The target is a reactive intermediate/imine deaminase from Bacteroidota.

Target sequence: MKKITSVHTPSAPPALGPYSQAVASGGFLFVSGQLGLDPATGKLAGPSKEEEIEQVFKNAGHILEAAGCRFEDVVKCTGFLTDIADFPLFNTIYAKYFREPFPARAVFEVAALPVKGAVAELEIIAKMTDNLSM

Starting binder: RWRVRSEPASPDYEDLDPADAQRVVDEAAAEGLTNMEAAERLYALAEEKGVWVRFLIEDDDGDEIIAAPRNPRDR

A model of the two together, with the target as the first chain:
């Protein structure tokens, strides 16, 4: 029977609900949507939007690292913004973490995110290369 | 029986002695802990030994968790 392997690290915000930080299945890593929460405080990083959005990518990066993955292993990104006017800023920060060939991507404006005041969320899928479970 | 394996999270770090990691998970299983609670104990072992490793923990039901502590050289 094929099992789903969960992933955990204290370097990213803990899963405070019925989900995992990430799960591995079928040769892929599915990373839960990351908000710009500081894992040390449990609050949004800030005070600037730039700091908050940077924290989104740092959180995703720590979960990737825990699974033995890197940003170049990412094949799909989905970005959620509470204000689409922030897309140029989001894109500027995003570009720091990715190189060609870029992952597939969608970015949307959403009415709200599940933390009050959050400006961005990132969900990613990575292809696993080498790890303990493969 | 619960099983645990580890690998260094970076080439700059040493691995754990497999016997030390296995003892931690054996004790956790005997105490009726979850695999997440066992992971927390393994984080404490890694901190004590000054290593940065990824753990794969497999419980008696065959459920798996990949768990990695903080990099001890980061803040």
């Amino acid at each position: 029977m094929k099992k789903i392997t969960s992933v955990h690290t204290p370097s990213a915000p803990p899963a405070l609900g019925p989900y995992s930080q990430a799960v591995a299945s079928g040769g892929f890593l599915f990373v839960s949507g990351q908000l710009g929460l500081d894992p040390a405080t449990g609050k949004l990083a800030g005070p600037s939007k730039e700091e908050e959005i940077e924290q989104v990518f740092k959180n995703a990066g720590h979960i990737l690292e825990a699974a033995g993955c890197r940003f170049e292993d990412v094949v799909k990104c989905t970005g959620f913004l509470t204000d689409i006017a922030d897309f140029p800023l989001f894109n500027t920060i995003y570009a720091k973490y990715f190189r060609e060939p870029f992952p597939a991507r969608a970015v949307f404006e959403v009415a709200a995110l599940p933390v009050k005041g959050a400006v961005a969320e990132l969900e990613i899928i990575a292809k696993m290369t080498d790890n303990l479970s493969m | 029986r619960w099983r645990v394996r580890s690998e260094p999270a970076s080439p700059d770090y040493e691995d754990l002695d497999p016997a030390d990691a296995q003892r931690v998970v054996d004790e956790a299983a005997a105490e009726g802990l979850t695999n997440m609670e066992a992971a927390e104990r393994l984080y404490a072992l890694a901190e004590e030994k000054g290593v940065w490793v990824r753990f794969l923990i497999e419980d008696d039901d065959g459920d798996e968790i990949i768990a990695a502590p903080r990099n001890p050289r980061d803040r």

Every structure and binding outcome described here comes from computation, not experiment.

The first mutant is Glu64Arg, in the binder's third strand, where the glutamate packs against and hydrogen-bonds to target Thr5 and pairs its backbone with target Ser6. The substitution is predicted to stabilize the complex, and the mutant becomes the reference. Arginine keeps the packing and pairing but trades the Thr5 bond for one to the backbone of target Ser133, which its greater length probably allows.

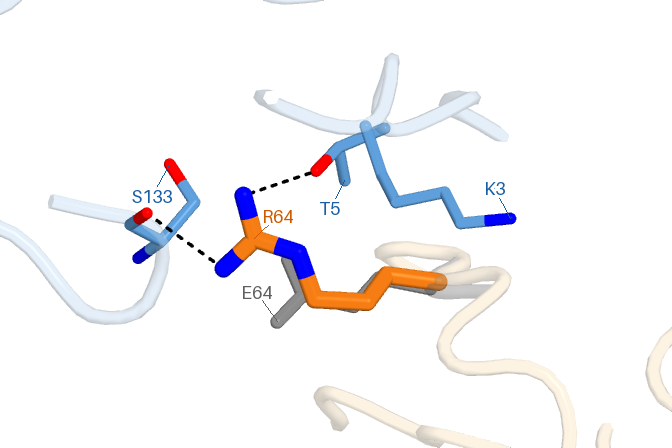
Glu64Arg near target Lys3, Thr5 and Ser133, with the old side chain gray, the new one orange and target residues blue. These views use one predicted model apiece and draw its polar contacts as dashes; the text counts only contacts that most of the models share.

Arg5Lys/Phe55Ile alters the binder's first and second strands. Arg5 lies against target Leu132 and hydrogen-bonds to its backbone, while Phe55 only grazes it. The pair is predicted to destabilize the complex greatly. No reliable binding mode emerges, so the effect cannot be traced to a contact or to either substitution.

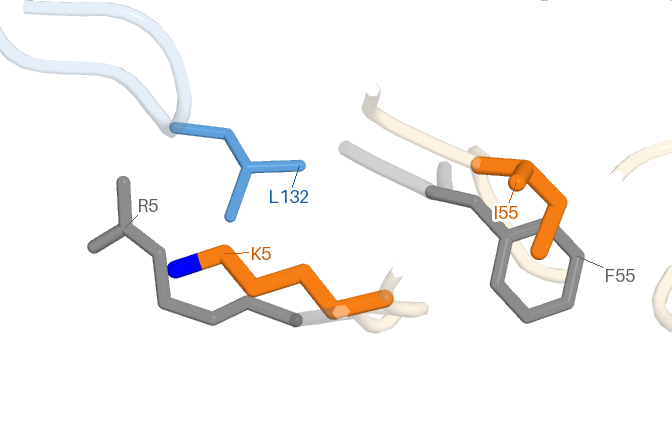
Arg5Lys/Phe55Ile overlaid on the reference pose, with target Leu132.

In Ala39Val/Pro69Ser, the second-helix alanine has no lasting target contact, and the loop proline brushes target Thr9, Pro10 and Ser11. This mutant is predicted to stabilize the complex and becomes the reference. Val39 stays clear of the target and Ser69 just reaches target Ser11. Elsewhere, binder Arg54 and Asp63 gain bonds to the backbones of target Ala67 and Ile4, respectively, while other contacts lapse, including the bond from Arg64 to target Ser133. Any benefit seems indirect.

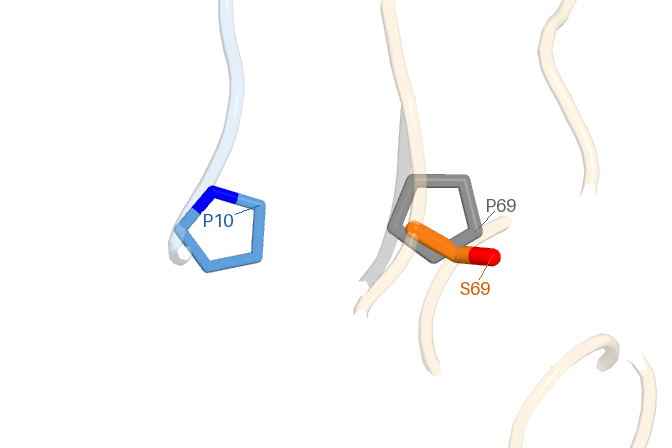
Pro69Ser beside target Pro10.

Arg5Ala/Trp52Glu replaces an arginine that now bonds to the backbone of target Ser133 and rests on Met134, and a loop tryptophan that lies against target Glu65. The prediction is a destabilized complex. Ala5 hardly reaches the target's C-terminal tail, and Glu52 makes no lasting contact, perhaps because Glu65 repels it. Either loss could be responsible.

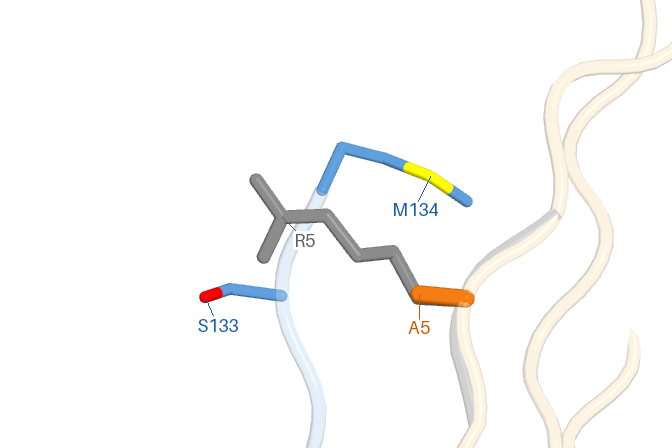
Arg5Ala with target Ser133 and Met134.

Ala68Val changes a third-strand residue whose backbone bonds to target His8 and Thr9 and which packs against target Ala66. It is predicted to destabilize the complex severely. Valine retains these contacts, but binder Arg54 loses its packing on target Ala66 and its bond to target Ala67. The site probably has room for a methyl group and little more, so a branched side chain disturbs its neighbors.

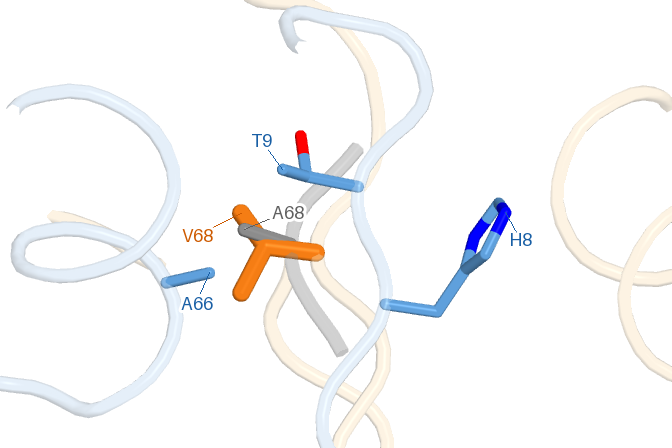
Ala68Val among target His8, Thr9 and Ala66.

Tyr43Phe/Arg64Glu removes a hydroxyl from the second helix and restores the original glutamate. Tyr43 hydrogen-bonds to the side chain and backbone of target His8 and packs against His8 and Pro10; Arg64 pairs with target Ile4 and Ser6 and rests on Thr5. Together the substitutions are predicted to destabilize the complex. Phenylalanine keeps the packing but cannot make the hydrogen bonds. Glu64 gains a salt bridge to target Lys3 and a bond to Thr5, which apparently do not offset the losses.

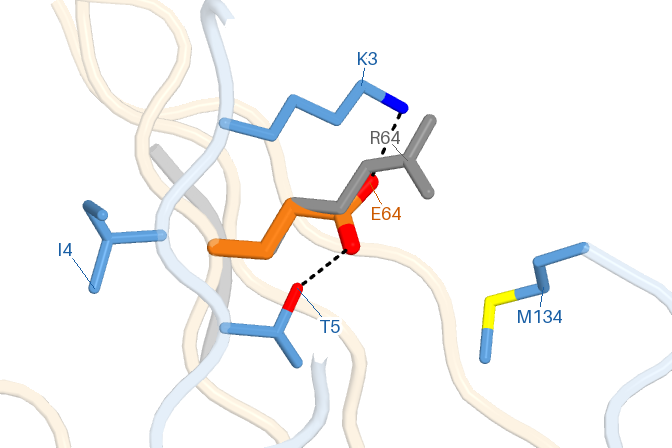
Arg64Glu with target Lys3, Ile4, Thr5 and Met134.

In Leu56Arg/Ala67Pro, the second-strand leucine packs along target Leu132, Ser133 and Met134, and the third-strand alanine lightly touches target His8 and Ala66. Strong destabilization is predicted, with no dependable pose. Arginine brings charge to a largely nonpolar contact, and proline, lacking an amide hydrogen, may distort the pairing strand; either could suffice.

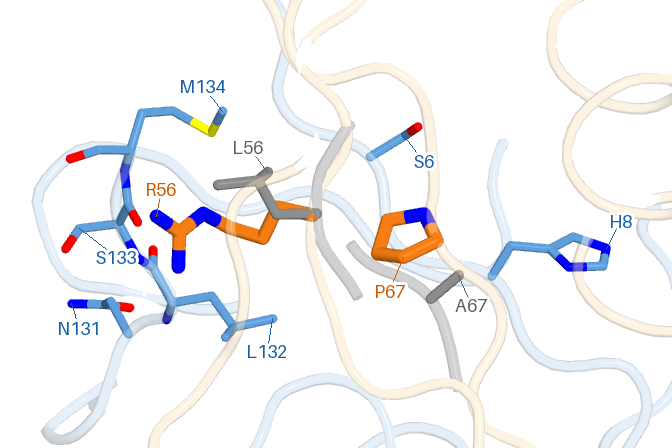
Leu56Arg/Ala67Pro overlaid on the reference pose, with target Ser6, His8 and Asn131 through Met134.

Trp52Gln/Arg70Phe changes loop residues that rest on target Glu65 and Pro10, respectively. The complex is predicted to be much less stable. Phe70 still lies against Pro10, but Gln52 loses touch with the target. The broad indole surface may be missed, although the two effects are not separated.

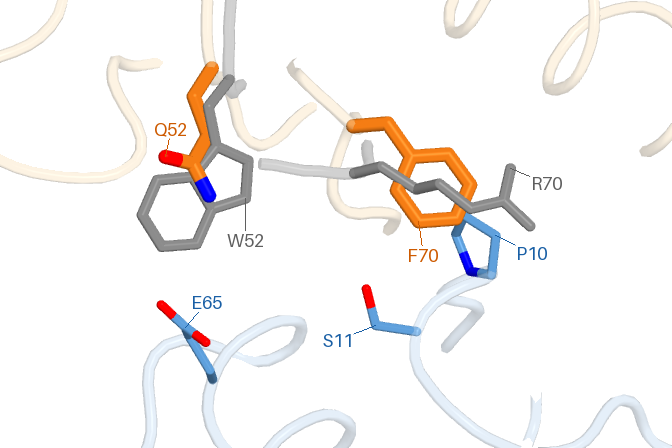
Trp52Gln/Arg70Phe with target Pro10, Ser11 and Glu65.

Tyr43Gln changes only the tyrosine that bonds to target His8 and packs against His8 and Pro10. This substitution is predicted to destabilize the complex sharply. Glutamine keeps just the Pro10 contact, and binder Arg54 and Asp63 lose hydrogen bonds to the target backbone. Polarity alone seems insufficient: the tyrosine ring probably both covers the histidine and positions the hydroxyl.

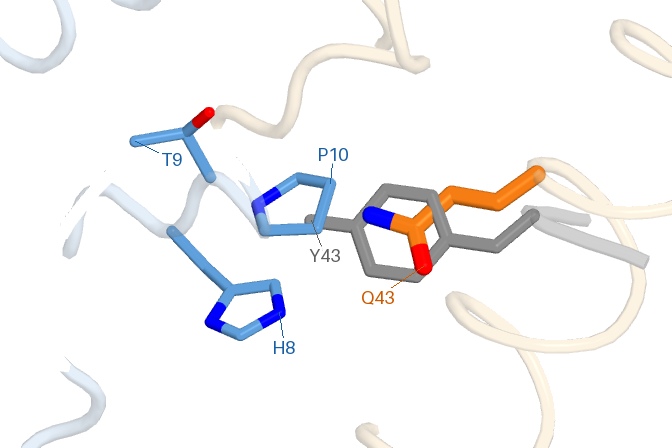
Tyr43Gln beside target His8, Thr9 and Pro10.

Arg70Tyr is a single substitution of the loop arginine lying on target Pro10. A large destabilization is predicted. Tyrosine also packs there, but the binder shifts, gaining some bonds while Arg54 loses those to the backbones of target Ala66 and Ala67, and Asp63 its bond to target Ile4. As with phenylalanine, a rigid ring may fit less well than a flexible, charged chain.

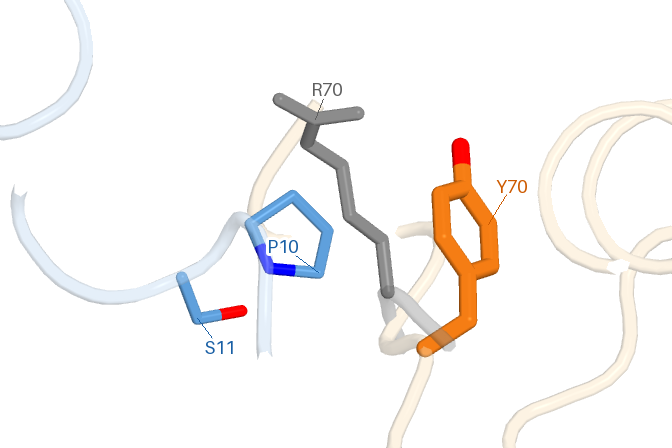
Arg70Tyr near target Pro10 and Ser11.

Ala9Leu/Ala21Met enlarges alanines in a loop and the first helix, neither in steady contact with the target. The pair is predicted to stabilize the complex, making this mutant the reference. Leu9 skims target Glu65 and Met21 remains out of contact. Binder Ile66 now packs against target Leu132 and Arg70 bonds to the backbone of target Pro10, while Arg54 and Leu56 each give up a contact. The new side chains do not directly explain the gain.

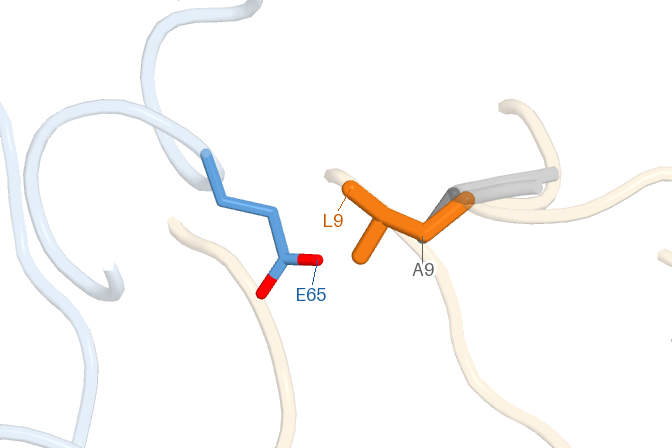
Ala9Leu near target Glu65.

Val4Glu/Asp63Leu replaces a first-strand valine that grazes target Met134 and a third-strand aspartate bonded to the backbone of target Ile4. It is predicted to destabilize the complex heavily, and no credible pose remains. Leucine has no polar side-chain group to offer, and glutamate favors strands less than valine does, but the cause is unresolved.

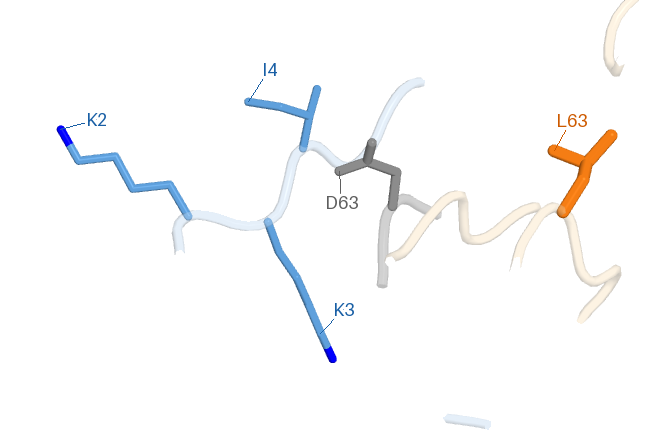
Asp63Leu overlaid on the reference pose, with target Lys2, Lys3 and Ile4.

Tyr43Phe/Arg64Glu returns on the new reference, where Tyr43 still holds target His8 and Arg64 additionally bonds to the backbone of target Leu132. This time the predicted destabilization is large, with no well-defined binding mode. Losing the hydroxyl and the link to the target's tail together may be why; the size of the penalty appears to depend on the background.

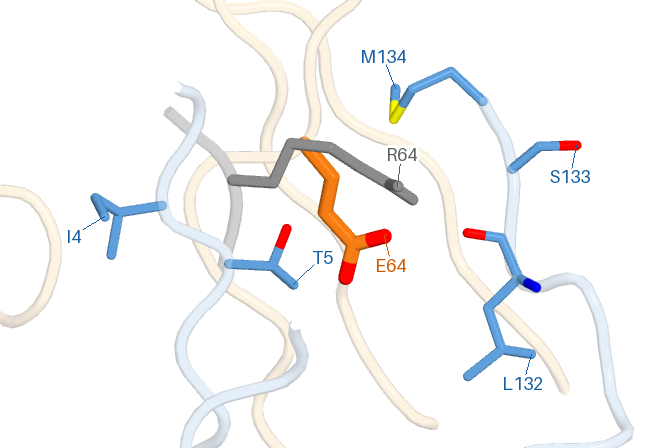
Arg64Glu overlaid on the reference pose, with target Ile4, Thr5, Leu132, Ser133 and Met134.

Met36Tyr/Trp52Lys changes a second-helix methionine packed against target His8 and the tryptophan on target Glu65. The mutant is predicted to destabilize the complex markedly. Tyr36 keeps the His8 contact and adds a hydrogen bond to target Ser6, whereas Lys52 forms no lasting contact despite its complementary charge. Acidic, neutral and basic replacements have all lost Glu65, suggesting that this contact depends on a broad surface more than on charge.

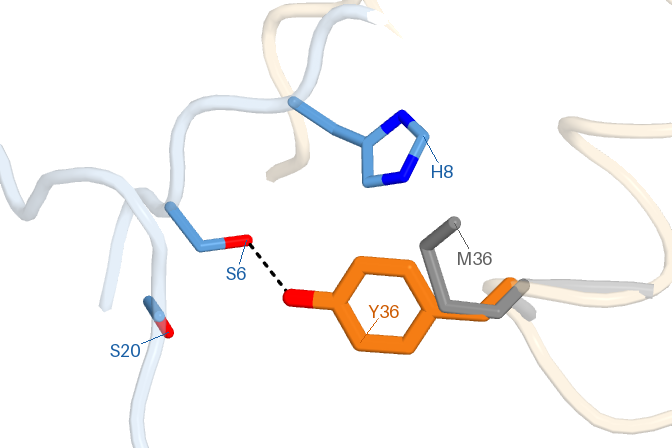
Met36Tyr with target Ser6, His8 and Ser20.

In Arg54Phe/Asp63Ile, the second-strand arginine bonds to the backbones of target Glu65 and Ala66 and packs against Leu132, and the aspartate bonds to target Ile4. The complex is predicted to be greatly destabilized. Phe54 keeps only the Leu132 packing, Ile63 disengages, and binder Arg5 and Leu56 lose contacts with the tail. Arginine probably suits the exposed carbonyls at the end of the target helix, which phenylalanine cannot hydrogen-bond, though the loss at Asp63 may also contribute.

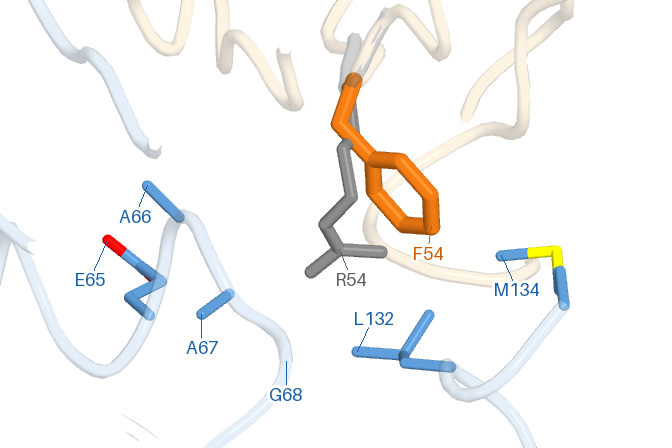
Arg54Phe with target Glu65 through Gly68, Leu132 and Met134.

Tyr43Arg/Ile66Gln replaces the tyrosine on target His8 and Pro10, and a third-strand isoleucine that packs against target Thr5 and Leu132 while pairing with Ser6 and His8. This combination is predicted to destabilize the complex strongly. Arg43 keeps the His8 backbone bond and the Pro10 packing but lets go of the histidine ring. Gln66 stays paired yet loses Leu132, and binder Arg54 loses its bonds to the helix end. Backbone pairing alone seems unable to compensate for poorer side-chain fit.

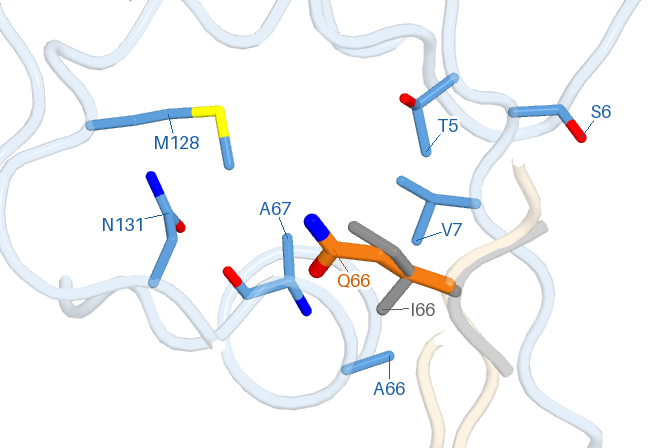
Ile66Gln with target Thr5, Ser6, Val7, Ala66, Ala67, Met128 and Asn131.

The best design is the reference carrying Ala9Leu/Ala21Met/Ala39Val/Glu64Arg/Pro69Ser. It is predicted to form a far more stable complex than the starting binder, with a confidently modelled interface.

Best design: RWRVRSEPLSPDYEDLDPADMQRVVDEAAAEGLTNMEAVERLYALAEEKGVWVRFLIEDDDGDRIIAASRNPRDR

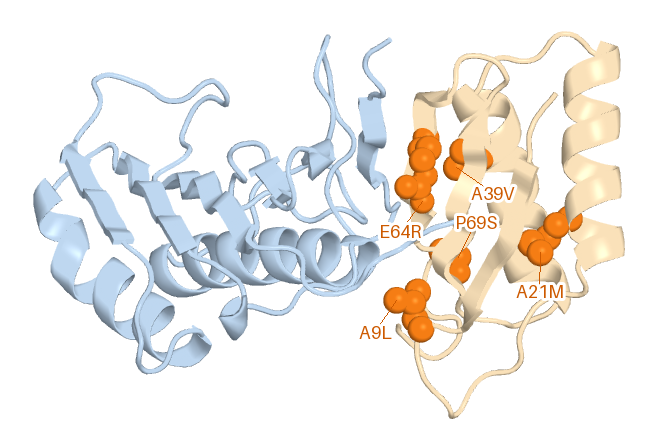
The whole final complex, with the target pale blue, the binder pale orange and side chains that differ from the start as orange spheres.

The predictions favor a binder that pairs a strand with target Ile4 through His8, using binder positions 64, 66 and 68. They favor arginine at 64 to reach the target's tail, a hydrophobic isoleucine at 66 and a small alanine at 68. Target His8 and Pro10 are best met by binder Tyr43, with both ring and hydroxyl, flanked by Met36 and a flexible Arg70. These preferences are clearest at 43, 64, 68 and 70, which were each changed alone.

Paired substitutions suggest, less directly, keeping binder Arg54 at the carbonyls of the target helix, Trp52 over target Glu65, a polar Asp63 beside target Ile4, and Arg5 and Leu56 along the tail. The changes to avoid are added bulk at 68, aromatic rings at 70, loss of the tyrosine at 43 and, probably, proline in the pairing strand. Larger nonpolar residues away from the main contacts accompany predicted gains, although the contacts do not show why.